Target, an HTH LytTR-type domain-containing protein from Bacteroidota (possibly one domain of it): MNNNCPSHLSIGRKYFYFSQDIMYFEGSINYTFVHLQTGRKDIMAQTIGRVATKTDEGFVRISRKHLVNRQYIRVVHRDYVELLDKSILPIARRRRGNL
Starting binder, a 79-residue minibinder: QSSYFTINLYIDEDGDDYVFVLEYLENGEKPSREELVSIIREIRRKLKGYPRKFFKDFINMLRIVFGKEEIDAALAEAQ

Predicted structure:
Amino acid sequence: MNNNCPSHLSIGRKYFYFSQDIMYFEGSINYTFVHLQTGRKDIMAQTIGRVATKTDEGFVRISRKHLVNRQYIRVVHRDYVELLDKSILPIARRRRGNL
Amino acid sequence: QSSYFTINLYIDEDGDDYVFVLEYLENGEKPSREELVSIIREIRRKLKGYPRKFFKDFINMLRIVFGKEEIDAALAEAQ
């Protein structure tokens, strides 16, 4: 069932996501894609590093490009994670300890 | 076919930060050249008086989503 209190991720003063709606973030140079559980993909004018500073321990950085919501990880393998939607995201060797 | 994107601009007038959000479904038909030119002209007009970085970021995000060559052609036409 849903959590008892929705968490928000504040991107700017007037824009928010509910954390439970986000499967993962994907960095693209100076911009960040937001992969939502509905299948929608947004892009924001913020770096993934800056986005990472706004998230809590519910999100894990698995590579320079990927910041992943732990709630959406189905299986952790040595070199990648598999998400609930069957997406495969690689784990950088320096980041394996974060999982 | 169908368009599967919307553009939401969230500009914080009082702060250093702003958020451009381009909401789209990846499997949709791309906007036409005419639609891109129209969107670019509208956003340029709306961003008059804001730092040039805002428009640059908007254009760069379009390049990432729809392809650099197509966006650069539309941008040139939108002059």

LytTR domains are best known as DNA-binding modules of bacterial regulators. Every structure and every binding effect described here was computed; none was measured.

The site on the target was built mostly from strands. Y15, Y31, F33, I43 and M44 offered aromatic and greasy surface, R40 and K41 brought positive charge, and D42 sat among them as a lone acid. R13, A45 and Q46 lay in loops, and R50 and K54 added more positive charge from a helix. The starting binder met this surface with two strands and a helix. On strand 2, binder Y10 lay against target Y15 and D12 against R13. On strand 3, D17 formed a salt bridge with R50, V21 touched Y15 and D42, E23 paired with R40, and the L22 and Y24 backbones hydrogen-bonded to I43 and K41. On helix 2, D57 and N60 hydrogen-bonded to Y31, while M61 and I64 covered Y31 and I43. This binder was the first reference.

The first candidate carried D57E/M61A, both on helix 2. D57 hydrogen-bonded to Y31 and also touched A45; M61 covered Y31, I43, M44 and A45. Note re D57E/M61A: the pair was predicted to weaken affinity for the target, so the reference stayed. A61 kept only I43, E57 held Y31 through its backbone alone, and N60 lost its hydrogen bond to Y31. The smaller A61 probably left nonpolar surface uncovered, but the two edits could not be separated.

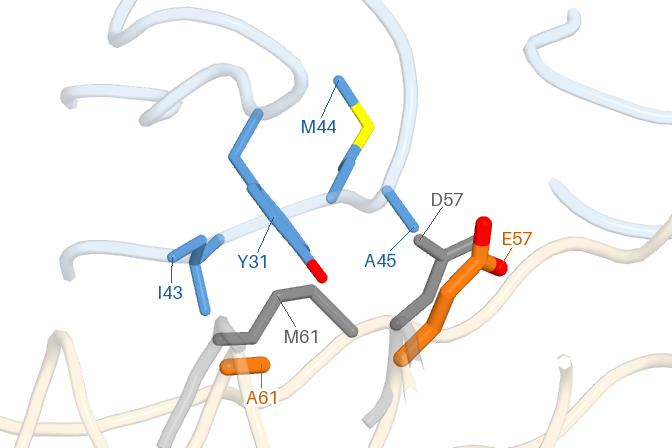
Close-up of D57E and M61A, old side chains gray and new ones orange, with target residues Y31, I43, M44 and A45 in blue. Only one of the repeated predictions is pictured each time, with dashes for its possible hydrogen bonds; the text goes by what most predictions agree on, which may be fewer bonds.

M61I came next, alone, at the same helix position and facing the same four target residues. Here M61I lowered predicted binding, and M61 was kept. I61 still touched Y31 and I43 but no longer M44 or A45, and D57 lost its contact with A45. Isoleucine is nonpolar too, so the shorter reach of its side chain was the likelier problem.

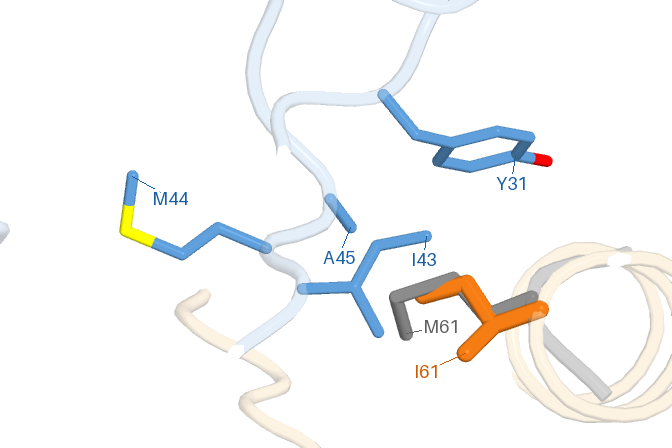
Close-up of M61I with target residues Y31, I43, M44 and A45.

N8R changed a strand 2 residue that had no steady contact with the target. The modeled complex suggested that N8R, versus the running best, tightened binding to the target, and R8 entered the reference. The new side chain lay against Y15, which N8 had not touched. Arginine's greater length probably made that contact possible.

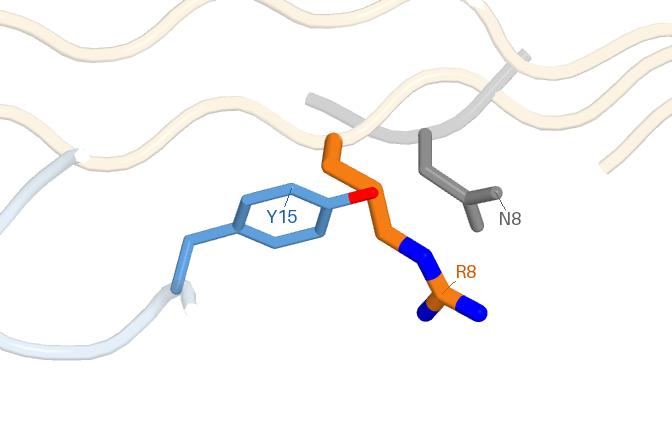
Close-up of N8R with target residue Y15.

M61T returned to the helix 2 methionine, still in contact with Y31, I43, M44 and A45. The M61T variant's affinity for the target was estimated to be far lower than that of the running best, and the edit was dropped. T61 kept Y31 and I43 and lost the other two, the same direct contacts as I61. Threonine is also more polar, which may be why the predicted loss was larger here.

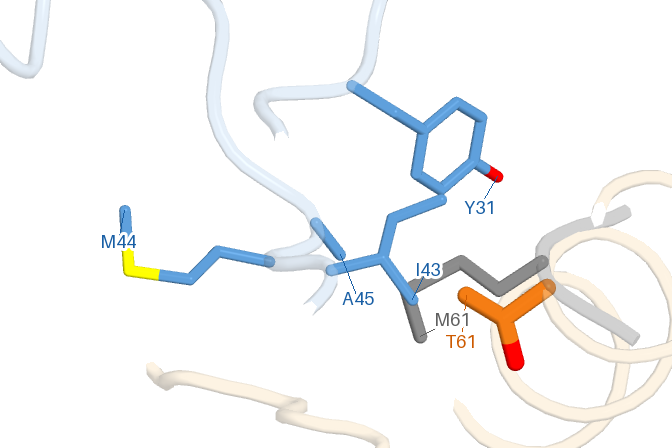
Close-up of M61T with target residues Y31, I43, M44 and A45.

L25W/E26Q/N60F joined three edits. L25, on strand 3, lay against R40; E26, in the loop after it, formed a salt bridge with K41; N60, on helix 2, hydrogen-bonded to Y31. As a result of the three edits, predicted affinity toward the target was heavily lost, and none was kept. The model did not place this complex reliably, so no new contacts could be read. E26Q did remove the charge that had paired with K41, but the blame could not be divided.

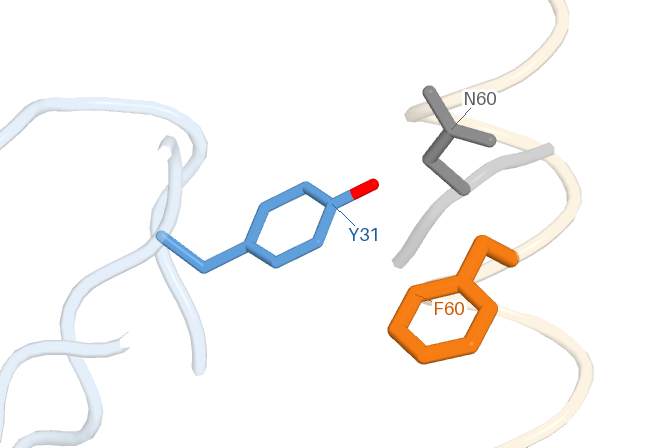
Close-up of N60F, one of the three edits, with target residue Y31.

L25D put an acid at the strand 3 position that had rested on R40. Note re L25D: it was predicted to weaken affinity for the target, and L25 stayed. D25 made no steady contact, the binder shifted on the target, and the backbone hydrogen bond between Y24 and K41 disappeared. Opposite charge near R40 was evidently not enough; the shorter side chain may simply not have reached it.

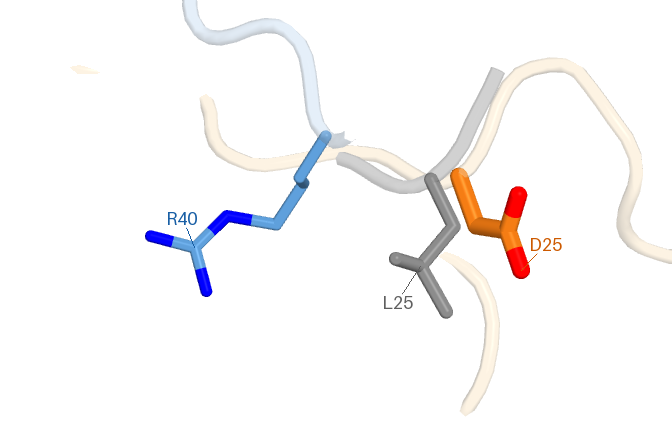
Close-up of L25D with target residue R40.

E23S/L25D repeated that aspartate and added an edit two residues earlier on strand 3. E23 had a salt bridge with R40 and a hydrogen bond to Y15, but its negative charge also sat close to that of D42. Here E23S/L25D kept predicted binding about steady, and the reference did not change. S23 hydrogen-bonded to D42, D25 made only marginal contact with R40, and Y10 lost Y15. Since L25D alone had fared worse, E23S seemed to offset its cost, perhaps by taking a negative charge away from D42.

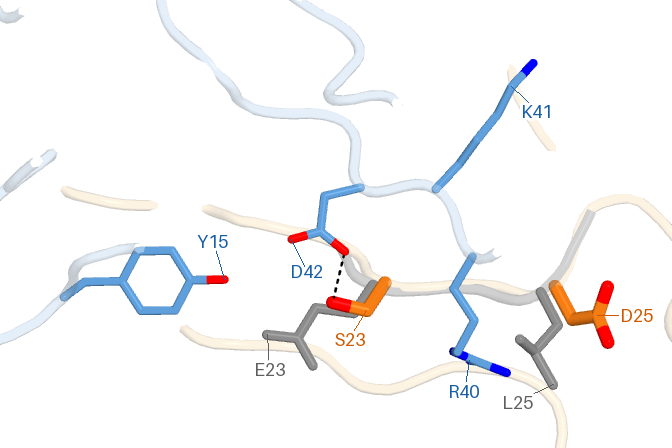
Close-up of E23S and L25D with target residues Y15, R40, K41 and D42.

L22H/E23K changed two neighbors on strand 3. L22 covered I43 and shared a backbone hydrogen bond with it; E23 had the contacts just described. The modeled complex suggested that L22H/E23K, versus the running best, greatly loosened binding to the target, so both were dropped. Neither new residue held a steady contact, the binder shifted, and V19 and F20 lost their contacts with I11 and A45. K23 placed a positive charge where E23 had paired with R40, a likely source of repulsion, though L22H may have done as much harm.

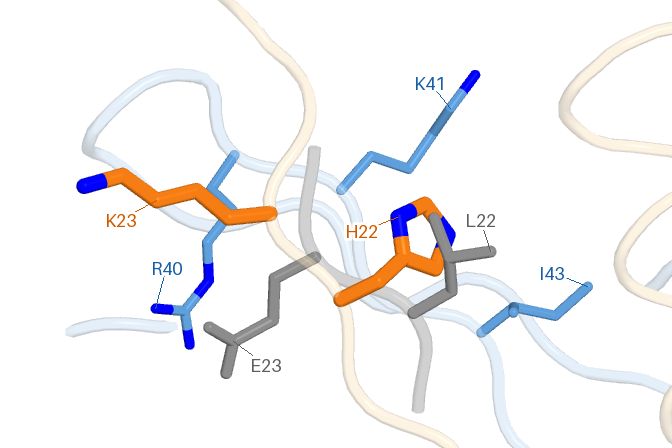
Close-up of L22H and E23K, the old binder laid onto the new pose, with target residues R40, K41 and I43.

V19H/V21M altered two more strand 3 residues. V19 touched I11 and Y15; V21 touched Y15, D42 and M44. The V19H/V21M variant's affinity for the target was estimated to be lower than that of the running best, and both valines stayed. H19 turned to Q46, M21 exchanged D42 for Y17, and the binder shifted, with I7, L9 and I43 of the binder gaining contacts. Those gains did not explain the poorer result, and the edits were not tested apart.

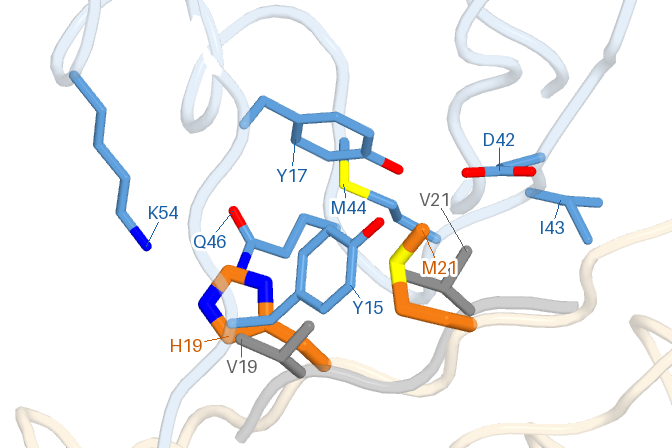
Close-up of V19H and V21M, the old binder laid onto the new pose, with target residues Y15, Y17, D42, I43, M44, Q46 and K54.

S2P/E13D paired a strand 1 residue that had no steady target contact with a strand 2 residue that only grazed R13. As a result of S2P/E13D, predicted affinity toward the target was lost, and neither edit was kept. P2 and D13 both lacked steady contact, while Y10, F20 and V21 lost contacts with K14, A45 and M44. The damage appeared away from the edited residues, and the contacts did not show which edit caused it.

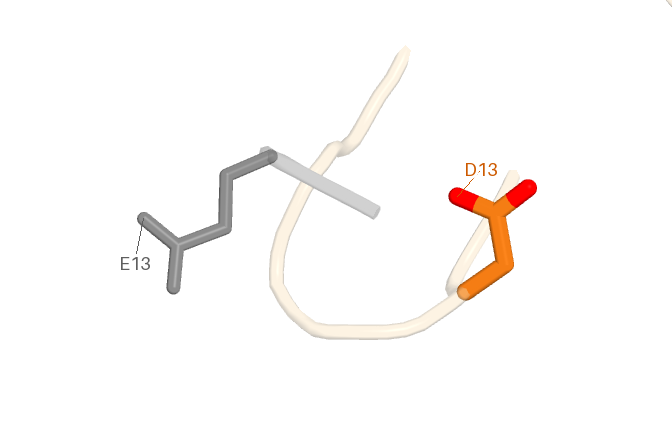
Close-up of E13D, the old binder laid onto the new pose, with no target residue close enough to be drawn.

V21I/E23S returned to strand 3, where V21 touched Y15, D42 and M44, and E23 paired with R40 beside D42. Note re V21I/E23S: the pair was predicted to improve affinity for the target, and both edits entered the reference. I21 kept all three neighbors. S23 gave up the salt bridge but hydrogen-bonded to D42, and its backbone did so to R40. Removing the like charge beside D42 probably helped; the share owed to I21 stayed unknown.

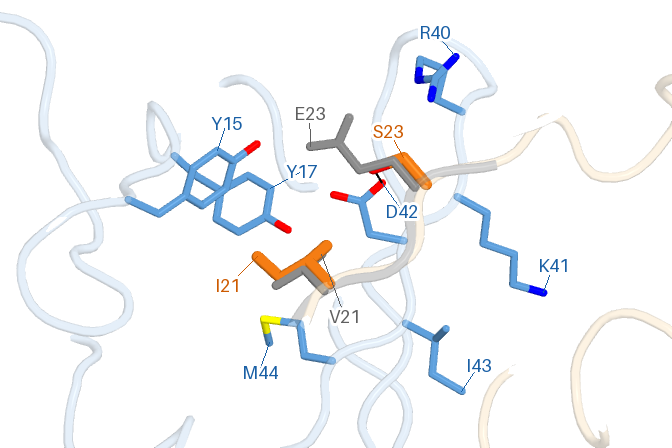
Close-up of V21I and E23S with target residues Y15, Y17, R40, K41, D42, I43 and M44.

Y18H/I21Q tested polar side chains at two strand 3 positions, one where Y18 lay against A45 and one where the new I21 sat among Y15, D42 and M44. Here Y18H/I21Q lowered predicted binding by a wide margin, and the reference held. H18 made only slight contact with A45. Q21 hydrogen-bonded to Y17 and D42 but lost M44. Those bonds apparently did not repay the lost nonpolar contact, though Y18H may share the blame.

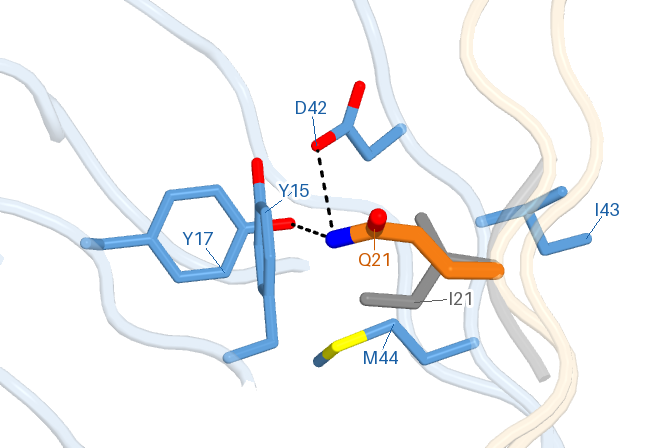
Close-up of I21Q with target residues Y15, Y17, D42, I43 and M44.

D57N, a single edit on helix 2, replaced the acid that hydrogen-bonded to Y31 and touched A45. The modeled complex suggested that D57N, versus the running best, loosened binding to the target severely, and D57 stayed. N57 kept the hydrogen bond but not the closer contact with Y31 and A45, and Y18 and M61 lost A45 and M44. The two side chains are nearly the same size, so the missing negative charge was the likely difference.

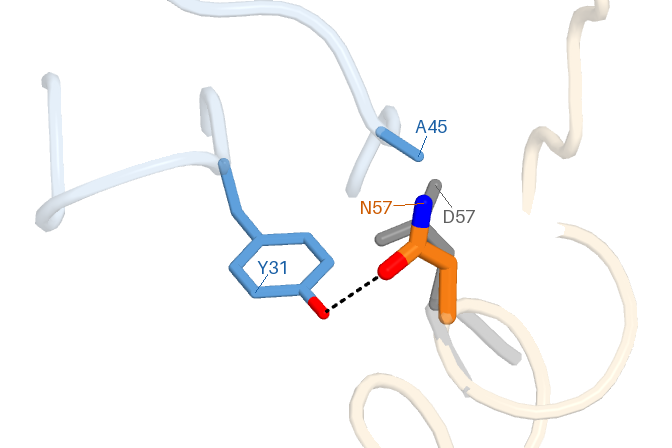
Close-up of D57N with target residues Y31 and A45.

F5K/T6G/E70R touched two loop residues and one on helix 3. F5 and E70 had no steady target contact, and T6 only brushed R40. The F5K/T6G/E70R variant's affinity for the target was estimated to be higher than that of the running best, and all three edits were carried forward. G6 hydrogen-bonded to R40 through its backbone, while K5 and R70 still touched nothing steadily. D12 gained contacts with G12, R13 and K14, but R8 lost Y15, Y10 lost K14 and D17 lost its salt bridge with R50. With contacts moving both ways, the cause stayed open.

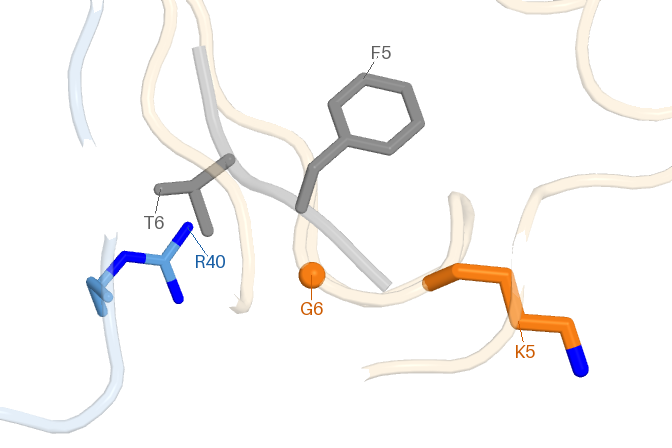
Close-up of F5K and T6G, the old binder laid onto the new pose, with target residue R40.

D12V/F20P came next. D12, on strand 2, lay along G12, R13, K14 and Y15, and its side chain hydrogen-bonded to the backbone of the last three. F20, on strand 3, covered A45 and shared a backbone hydrogen bond with it. As a result of D12V/F20P, predicted affinity toward the target was gained, and both edits entered the reference. V12 gave up the hydrogen bonds and lay against I11, G12 and Y15; P20 kept both of F20's contacts. D17 regained its salt bridge with R50, while D14 lost a hydrogen bond to Q46. Nonpolar V12 probably suited I11 and Y15, but F20P was never tested alone.

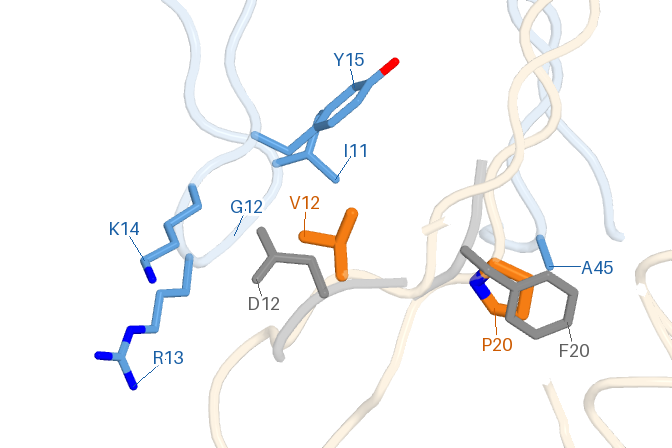
Close-up of D12V and F20P with target residues I11, G12, R13, K14, Y15 and A45.

I7E/I21M joined a strand 2 residue that grazed R40 to the strand 3 isoleucine touching Y15, D42 and M44. Note re I7E/I21M: the pair was predicted to weaken affinity for the target, and the reference stood. E7 still only grazed R40, M21 lost D42, and D14 regained its hydrogen bond to Q46. The contacts hardly explained the drop, and neither edit was isolated.

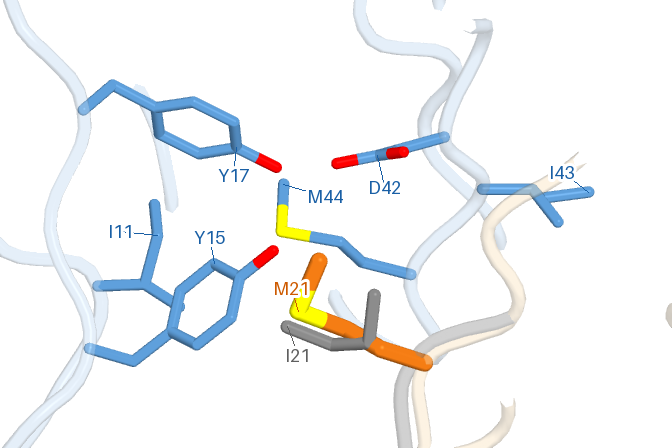
Close-up of I21M with target residues I11, Y15, Y17, D42, I43 and M44.

The best design overall was therefore the D12V/F20P candidate, predicted to bind far better than the starting binder. It carried F5K, T6G, N8R, D12V, F20P, V21I, E23S and E70R.

Final binder: QSSYKGIRLYIVEDGDDYVPILSYLENGEKPSREELVSIIREIRRKLKGYPRKFFKDFINMLRIVFGKERIDAALAEAQ

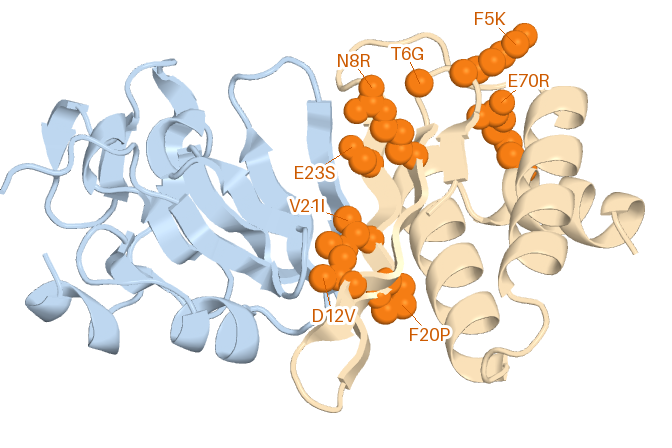
The whole final complex, target pale blue and binder pale orange, with the side chains that differ from the start shown as orange spheres.

What the predictions favored for this target was a nonpolar core framed by well-placed acids. On helix 2, position 61 called for a long, flexible, nonpolar side chain over Y31, I43, M44 and A45: methionine outdid isoleucine and threonine alone, and alanine alongside D57E. Position 57 favored aspartate beside Y31; asparagine alone was much worse, and glutamate was tried only with M61A. N60 and I64 completed this patch, but I64 was never edited and N60 only within a failed triple.

On strand 3, position 21 favored a branched aliphatic residue near Y15 and M44. Isoleucine arrived with E23S, while methionine and glutamine appeared only in losing pairs. Position 23, between R40 and D42, seemed to suit small, polar serine better than glutamate, and lysine there looked risky. L25 was best left nonpolar against R40, since aspartate alone cost binding. On strand 2, arginine at position 8 was the one gain shown by a single edit, although its contact moved from Y15 to R40 in the final model. Valine at position 12 suited I11 and Y15, with the credit shared with F20P. D14 and D17, never edited, supplied negative charge to R50, and D14 to K54 as well.

The main things to avoid were shortening M61, neutralizing D57, and trading nonpolar contact around Y15 and M44 for hydrogen bonds. Contact counts alone were a poor guide, because some candidates gained contacts and were still predicted to bind less well.